# Nanobody variants against a bacterial plasmid stabilization system protein

The target is a bacterial plasmid stabilization system protein.

Target sequence: MARVEFLPSVNEDLRRIIGHLEQHEAAHIQERLGEIVSASDVLTNNPLIGRLTHNDLRELVIGQGARGYIALYQYVTALDTVFVLAIRAQRETGYARDA

Starting nanobody, numbered sequentially rather than by an antibody scheme: DVQLVESGGGLVQPGGSLRLSCAASGFVGSVVFMGWFRQAPGKEREFIGAIIWRIGHEWYAYSEKGRFTISRDNSKNTLYLQMNSLRPEDTAVYYCAAAANGHDGTDDYQYWGQGTLVTVSS

Predicted starting complex, target first:
């Protein structure tokens, strides 16, 4: 089973995500965070499941629709370790294209 | 298994401050959330707030989050609850809890400490 490590940059992403949840769906913060963490745990047994992008980076889609998230990660085979580099709301990409 | 031991409870005067500690040991790598709860006499257990254990980022479900602050020392596997401006209504047994999965709701915690009593009285 691979290790999953979150880089320090993820803290700022989570601060932004939690801040948004506090303003818009405060009663569901633990549920939404649980979705993010549980999806990351799938990577322990499936480190290559995310869509391959450039530079050996992969994207894991978390949840569905406007309330989904995307985790950017890299699997380093020699260390048997997944490094989660960033997490963002999926709607940010879709909204930007729709504008 | 995860073992949780709370400490820091005691008698404090109204308006005082208290810091609770929760030392975690055992298989802490499986922990997703660490949380603080309290139960006043005759009341149901109440969620105060929690932290994403692997990341160290906290949130609060309790309207009094301005008086209470959750933090973690990642080098010591210890969770803290800083309580300020204490009132007699804060008298309760305070529990540290850990969730091994990303479950919904505050009742999805699988590991609990024995609790530490906080009494706010003159």
């Amino acid at each position: 089973m691979a290790r999953v490590e979150f880089l320090p940059s993820v803290n700022e992403d989570l601060r932004r995500i939690i801040g948004h949840l506090e303003q818009h769906e405060a009663a569901h913060i633990q549920e939404r965070l649980g979705e993010i963490v549980s999806a990351s745990d799938v990577l322990t047994n499936n480190p290559l499941i995310g869509r391959l992008t450039h530079n050996d980076l992969r994207e894991l889609v978390i949840g569905q629709g406007a309330r989904g998230y995307i985790a950017l990660y890299q699997y380093v085979t020699a260390l048997d370790t997944v490094f989660v580099l960033a997490i963002r709301a999926q709607r940010e990409t879709g909204y930007a294209r729709d504008a | 298994d995860v073992q949780l031991v709370e400490s820091g409870g005691g008698l404090v005067q109204p308006g005082g401050s208290l810091r609770l500690s929760c030392a975690a040991s055992g298989f802490v790598g499986s922990v997703v959330f660490m949380g603080w709860f309290r139960q006043a006499p005759g009341k149901e257990r109440e969620f105060i707030g929690a932290i994403i254990w692997r990341i160290g980022h906290e949130w609060y479900a309790y309207s009094e989050k301005g008086r209470f602050t959750i933090s973690r020392d990642n080098s010591k596997n210890t969770l803290y609850l800083q309580m300020n401006s204490l009132r007699p209504e804060d008298t309760a047994v305070y529990y540290c809890a850990a969730a091994a999965n990303g479950h919904d709701g505050t009742d999805d915690y699988q590991y609990w400490g024995q609790g530490t009593l906080v009494t706010v009285s003159s």

All structures and binding outcomes here are computed predictions, with no affinity measurements behind them.

1. What does R54Y do to binding? Prediction: It weakens binding greatly. Arg54, in the binder's CDR2 loop, forms a salt bridge with target Asp41, and the mutant has no reliable bound structure. Tyrosine replaces a flexible, positively charged side chain with a neutral ring, which probably makes a poor partner for the aspartate.

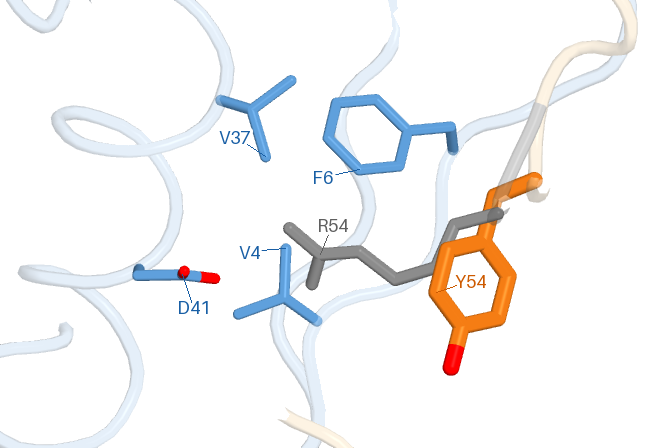
R54Y laid onto the parent's pose near target Val4, Phe6, Val37 and Asp41, with the old side chain gray, the new one orange and target residues blue. Dashes in these pictures mark polar contacts in a single prediction; the text follows the consensus of the predictions, so the two can differ.

2. Do F33N and Y109T together help or hurt? Prediction: They hurt badly. The binder's Phe33, in CDR1, rests against Gln30, Leu33 and Gly34 on a target helix, while its Tyr109, in CDR3, touches and hydrogen-bonds to the same Gln30. No dependable complex emerges. Small polar side chains probably cannot cover the helix as two rings do, though neither substitution can be blamed individually.

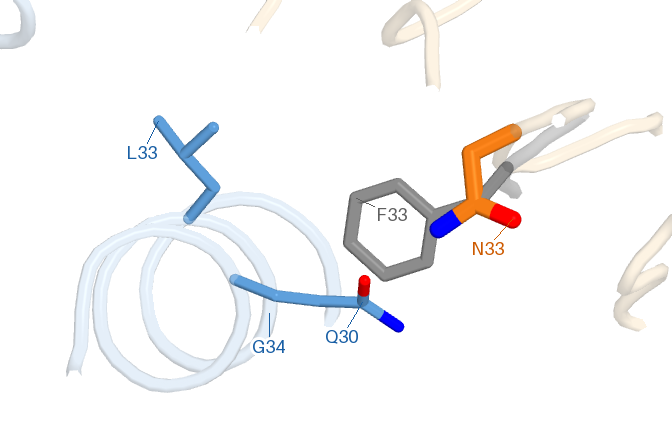
F33N laid onto the parent's pose, with target Gln30, Leu33 and Gly34.

3. Which way does binding move with H57W? Prediction: Sharply downward. His57, in the binder's CDR2, lies against the target's helical Leu14, Arg15 and Ile18. Tryptophan's double ring may be too bulky for that spot, although the mutant cannot be placed well enough to show a clash.

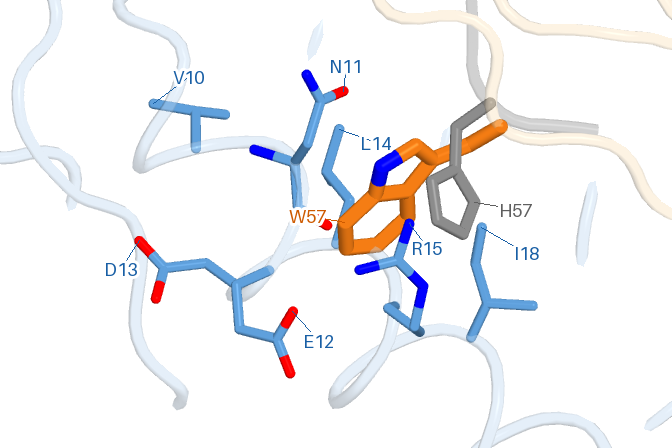
H57W laid onto the parent's pose, near target Asn11, Leu14, Arg15 and Ile18.

4. What do A50Q and W59Q do to binding? Prediction: They weaken it severely. In the binder's CDR2, Ala50 only grazes target Gln30, but Trp59 spans target Ile18, Ile29, Gln30 and Leu33. The mutant's placement is uncertain. Stripping a broad ring from this largely hydrophobic patch is a plausible cause, though the longer side chain at position 50 could also interfere.

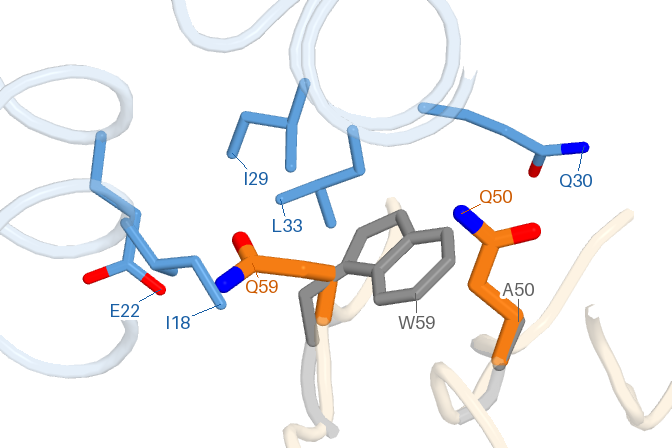
W59Q and A50Q laid onto the parent's pose, near target Ile18, Ile29, Gln30 and Leu33.

5. Does combining E58L with Y109S help or hurt? Prediction: It hurts a great deal, leaving no convincing binding mode. The binder's Glu58 has only marginal contact with target Ile18, whereas its Tyr109 holds target Gln30 through packing and a hydrogen bond. Serine keeps a hydroxyl but probably lacks the reach to use it. An effect from E58L cannot be excluded.

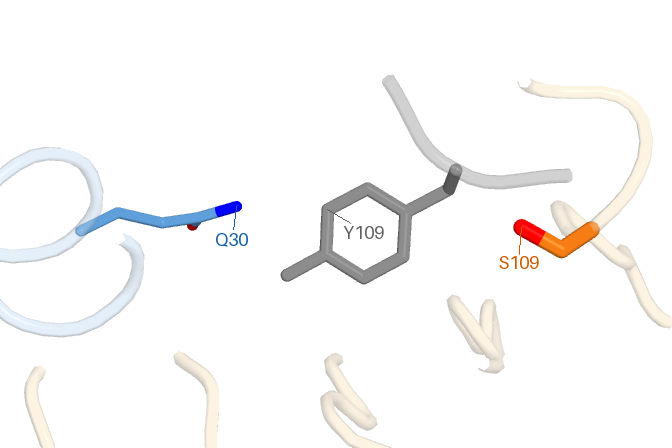
Y109S laid onto the parent's pose, with target Gln30.

6. In which direction do I52V and R54K shift binding? Prediction: Steeply downward. The binder's Ile52 touches target Leu33, and its Arg54 pairs with target Asp41. Both substitutions preserve the chemistry while shortening the side chain, yet no trustworthy complex results. Trimming two neighboring contacts at once may loosen CDR2, but their separate costs are unknown.

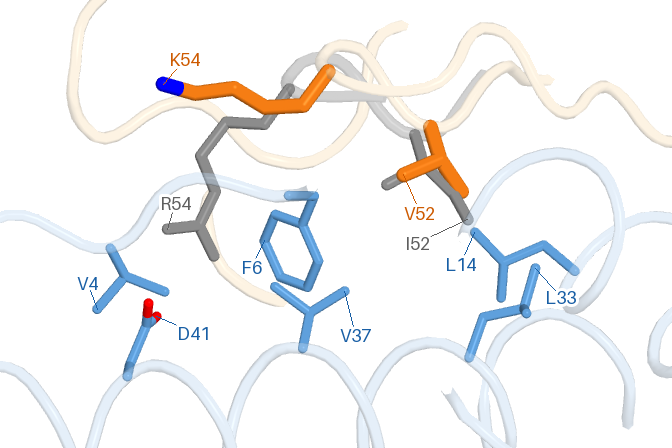
R54K and I52V laid onto the parent's pose, near target Leu33, Val37 and Asp41.

7. What does G102P do to binding? Prediction: It strengthens binding. Neither glycine nor proline at this position in the binder's CDR3 makes lasting contact with the target, so contacts do not explain the gain. Proline restricts the backbone and might steady the loop in a useful shape. G102P joins the parent sequence.

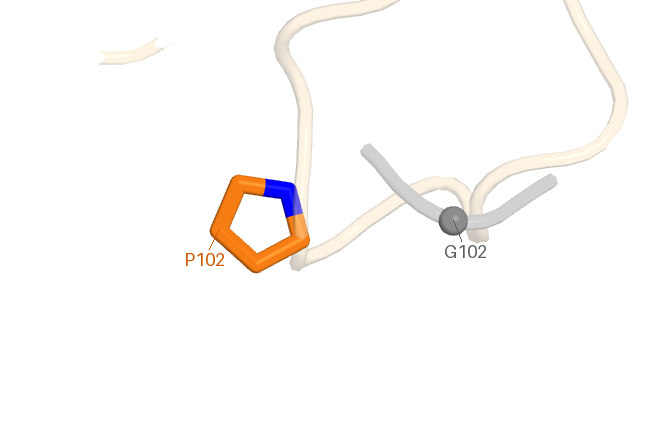
G102P, with the old binder laid onto the new pose and no target residue close enough to draw.

8. Do H57Q and A99L help or hurt? Prediction: They help. In the current parent, binder His57 touches target Asn11, Leu14 and Arg15 and hydrogen-bonds to that asparagine. Gln57 keeps only the Leu14 and Arg15 contacts, while binder Leu99 brushes target Gln30, which alanine did not steadily reach. Nearby, binder Ile55 gains a backbone hydrogen bond to target Asn11, and binder Arg54 trades a hydrogen bond with target Ser40 for one with the backbone of target Val4. CDR2 may be settling into a better fit, though neither substitution earns sole credit. Both are carried forward.

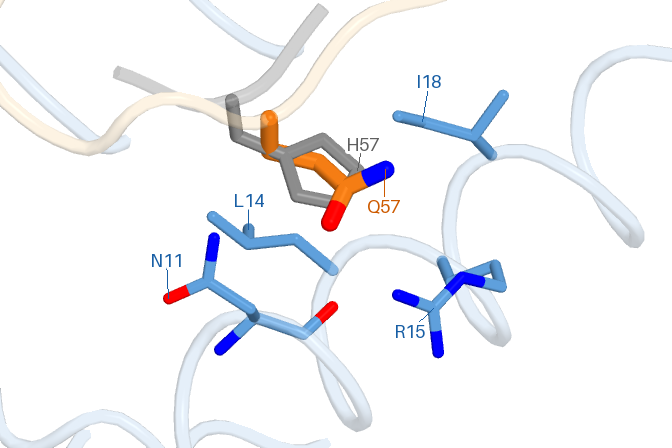
H57Q, with target Asn11, Leu14, Arg15 and Ile18.

9. Which way does binding go with W59I? Prediction: Far downward. The binder's Trp59 covers target Ile18, Ile29, Gln30 and Leu33, and with isoleucine there the complex cannot be modelled reliably. Hydrophobicity alone seems insufficient: this patch, which spans two helical stretches, probably needs tryptophan's wide, flat surface.

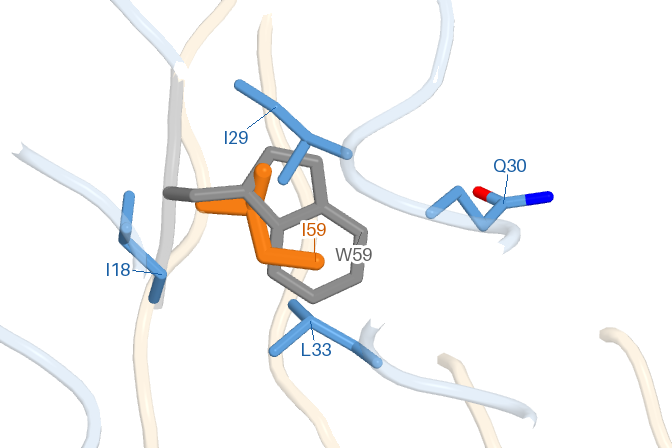
W59I laid onto the parent's pose, with target Ile18, Ile29, Gln30 and Leu33.

10. What do R54K and Q57F do to binding? Prediction: Nothing notable; binding holds steady. Binder Lys54 scarcely reaches target Asp41, losing arginine's salt bridge and its bond to target Val4. Binder Phe57 adds target Asn11 and Ile18 to glutamine's contacts. Elsewhere, binder Ile52 picks up target Val37, and binder Glu58 gains a salt bridge and a backbone hydrogen bond to target Arg15, but binder Ile55 lets go of target Asn11 and Leu14. Gains and losses appear to cancel, and the parent sequence stays.

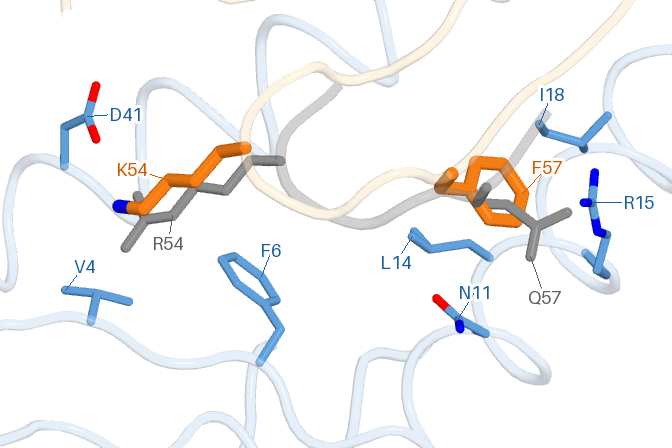
Q57F and R54K, near target Val4, Asn11, Leu14, Arg15, Ile18 and Asp41.

11. Does I55L help or hurt? Prediction: Neither. Like isoleucine, the binder's Leu55 sits against target Phe6 and makes a backbone hydrogen bond to target Asn11. It loses contact with target Leu14, perhaps offset by binder Gln57 now reaching target Ile18. A similarly sized hydrophobic residue seems acceptable here, but the parent sequence keeps Ile55.

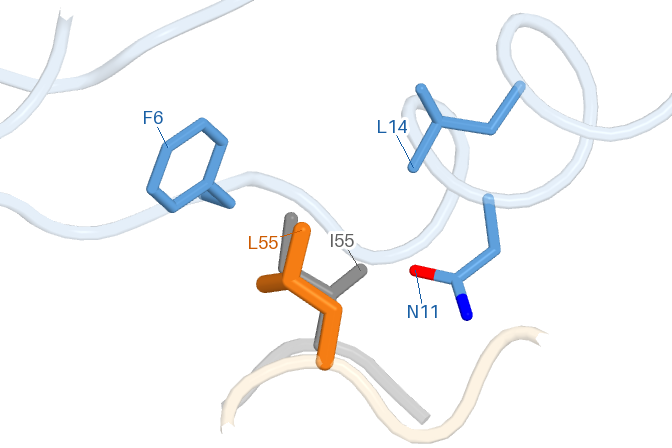
I55L, with target Phe6, Asn11 and Leu14.

12. In which direction do F33T and Y109H move binding? Prediction: Strongly downward, with no credible bound arrangement. The binder's Phe33 and Tyr109 both meet target Gln30, and Phe33 also covers target Leu33 and Gly34. Threonine offers much less nonpolar surface, and histidine, although aromatic and able to hydrogen-bond, is shorter than tyrosine. Either shortfall could matter.

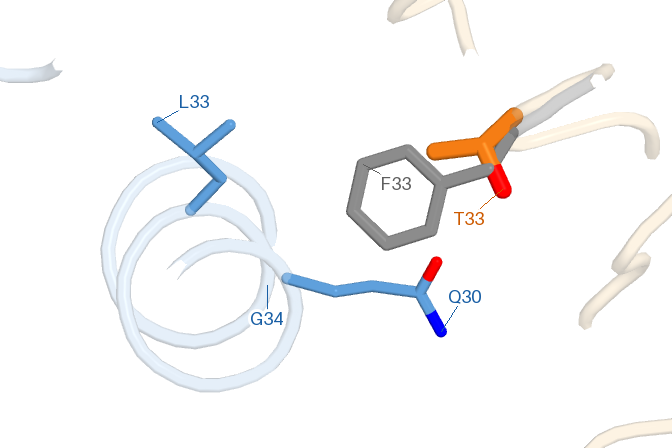
F33T laid onto the parent's pose, with target Gln30, Leu33 and Gly34.

13. What do F33E and L99H do to binding? Prediction: They weaken it drastically. The binder's Leu99 only skims target Gln30, so suspicion falls more on the loss of its Phe33. Glutamate would put a charge beside target Leu33 and Gly34, where burial is probably costly. With two substitutions and no reliable structure, that remains an inference.

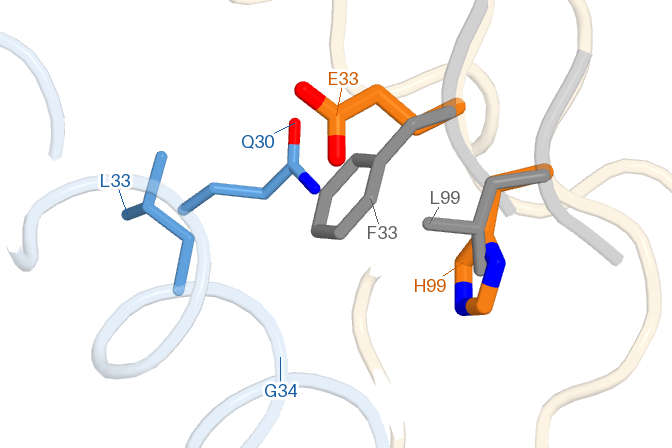
F33E and L99H laid onto the parent's pose, with target Gln30, Leu33 and Gly34.

14. Does Y109L help or hurt? Prediction: It hurts severely. Leucine has neither the ring nor the hydroxyl of binder Tyr109, which lies against target Gln30 and hydrogen-bonds to it, and the mutant finds no well-defined position on the target. This single substitution points to the tyrosine's importance, without separating its packing from its hydrogen bond.

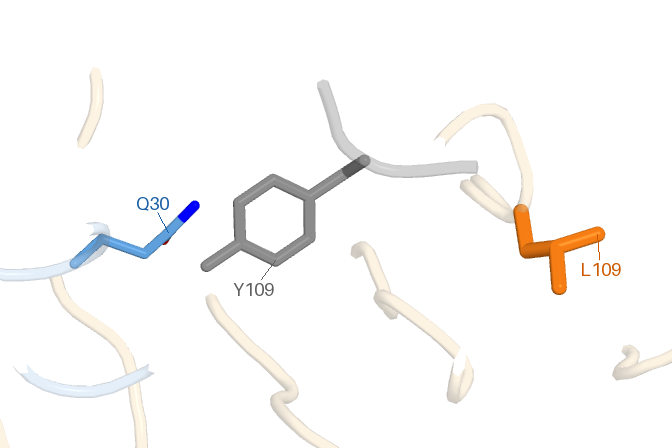
Y109L laid onto the parent's pose, with target Gln30.

15. Which way do R54K and Q57L take binding? Prediction: Downward. Binder Lys54 keeps neither of arginine's links to target Val4 and Asp41. Binder Leu57 retains target Leu14 and Arg15 and adds Asn11, and binder Asp107 gains a hydrogen bond to target Gln30. However, binder Ile55 loses target Asn11 and Leu14, and binder Trp59 loses target Ile18. The losses across CDR2 seem to outweigh the gains.

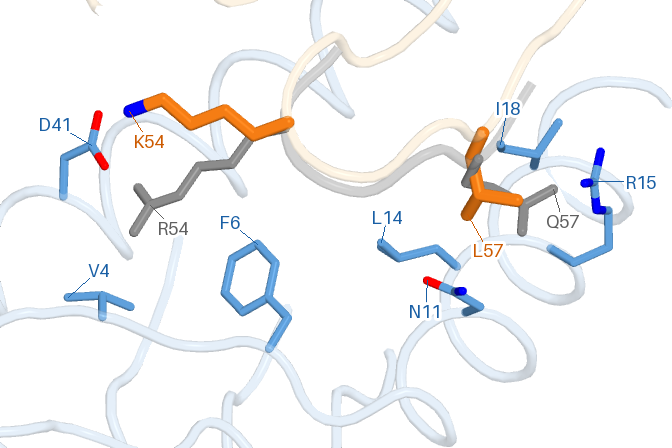
Q57L and R54K, near target Val4, Asn11, Leu14, Arg15, Ile18 and Asp41.

16. What do L99I and D107L do to binding? Prediction: Very little. In the binder's CDR3, Ile99 touches target Gln30 as lightly as leucine did. Binder Leu107 keeps aspartate's backbone hydrogen bond to that glutamine, an interaction that needs no particular side chain, and adds packing against target Gln30 and Glu31. The extra contact brings no clear benefit, so the parent sequence is unchanged.

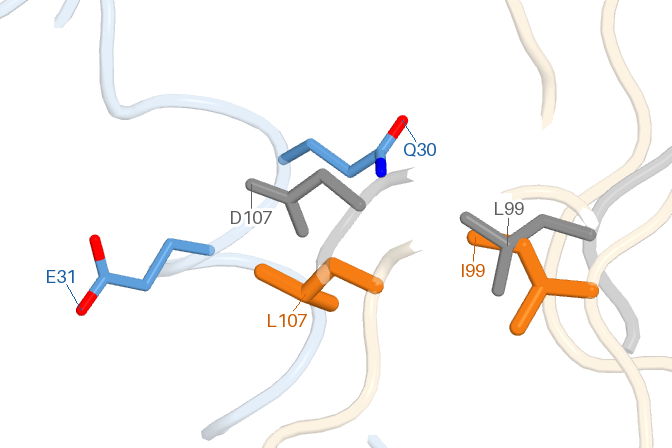
D107L and L99I, with target Gln30 and Glu31.

17. Do I55S and Q57E help or hurt? Prediction: They hurt badly, and the bound geometry becomes uncertain. The binder's Ile55 nestles against target Phe6 and Leu14, and its Gln57 against target Leu14 and Arg15. Serine removes hydrophobic surface, while glutamate puts a charge near the target leucine. Any attraction to the target arginine apparently fails to compensate.

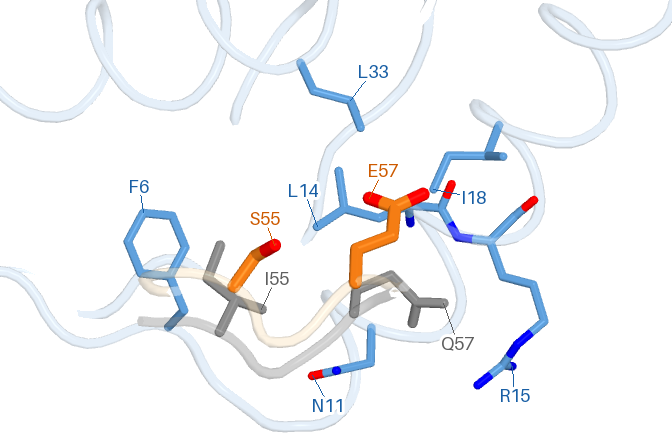
Q57E and I55S laid onto the parent's pose, near target Phe6, Asn11, Leu14 and Arg15.

18. Where does binding go with F33A and Y109V? Prediction: Sharply downward. The binder loses both rings from the target helix around Gln30, Leu33 and Gly34, and no dependable complex remains. Alanine and valine are nonpolar but probably too small to fill the space, and valine's side chain cannot hydrogen-bond.

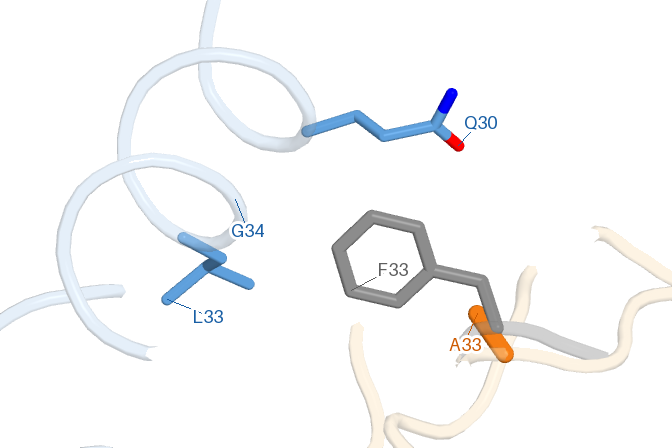
F33A laid onto the parent's pose, with target Gln30, Leu33 and Gly34.

19. What do R54K and H103R do to binding? Prediction: They strengthen it. Here binder Lys54 keeps the salt bridge with target Asp41, though not arginine's bond to the backbone of target Val4. In the binder's CDR3, His103 hydrogen-bonds to target Ser38, whereas Arg103 has no persistent partner. These contacts do not explain the improvement, and neither substitution is tested alone. Both enter the parent sequence.

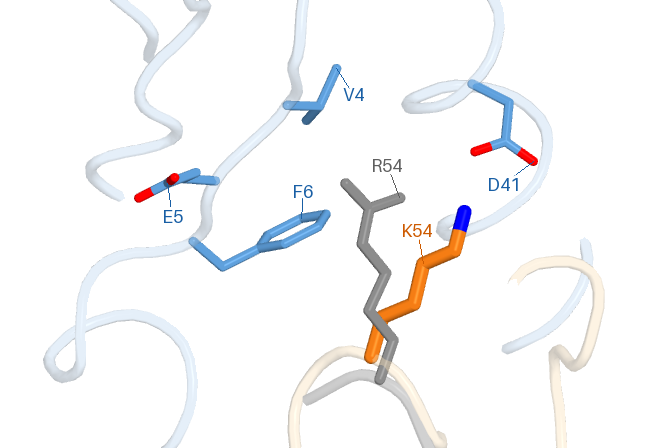
R54K, with target Val4, Glu5, Phe6 and Asp41.

The best design overall is mutant 19, carrying R54K, H57Q, A99L, G102P and H103R. It is predicted to bind far better than the starting nanobody, with moderate confidence in the modelled interface.

Final sequence: DVQLVESGGGLVQPGGSLRLSCAASGFVGSVVFMGWFRQAPGKEREFIGAIIWKIGQEWYAYSEKGRFTISRDNSKNTLYLQMNSLRPEDTAVYYCAALANPRDGTDDYQYWGQGTLVTVSS

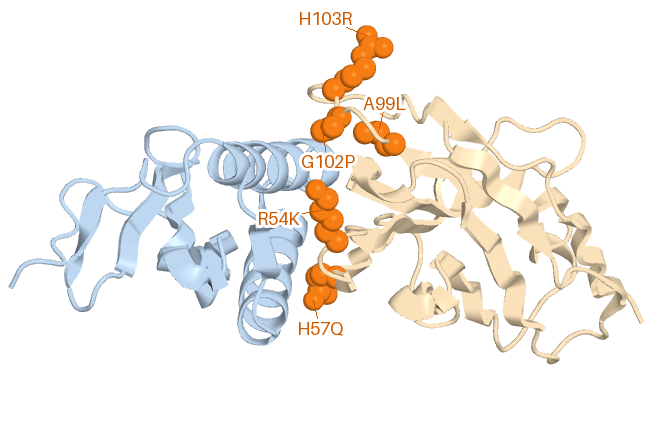
The whole final complex, with the target pale blue, the binder pale orange and side chains that differ from the start as orange spheres.

The predictions favor a binder that covers the target's helical surface around Gln30 and Leu33 with large aromatic side chains. The evidence is clearest for binder Trp59 and Tyr109, where a single aliphatic replacement is very costly. Binder Phe33 appears to belong with them, although it only changes alongside other residues. The binder's Val32 and Ile52 add hydrophobic contacts with target Val37 and Leu33, respectively.

Along the binder's CDR2, the predictions favor a positive charge at position 54 facing target Asp41, though lysine's success depends on the accompanying substitutions. They accept isoleucine or leucine at 55 against target Phe6. At 57, beside target Leu14 and Arg15, they favor glutamine, introduced together with binder Leu99. Proline at binder position 102 is favored even without a steady contact.

They argue against smaller replacements for the three aromatic residues, tyrosine at binder position 54, tryptophan at 57, and serine at 55 paired with glutamate at 57.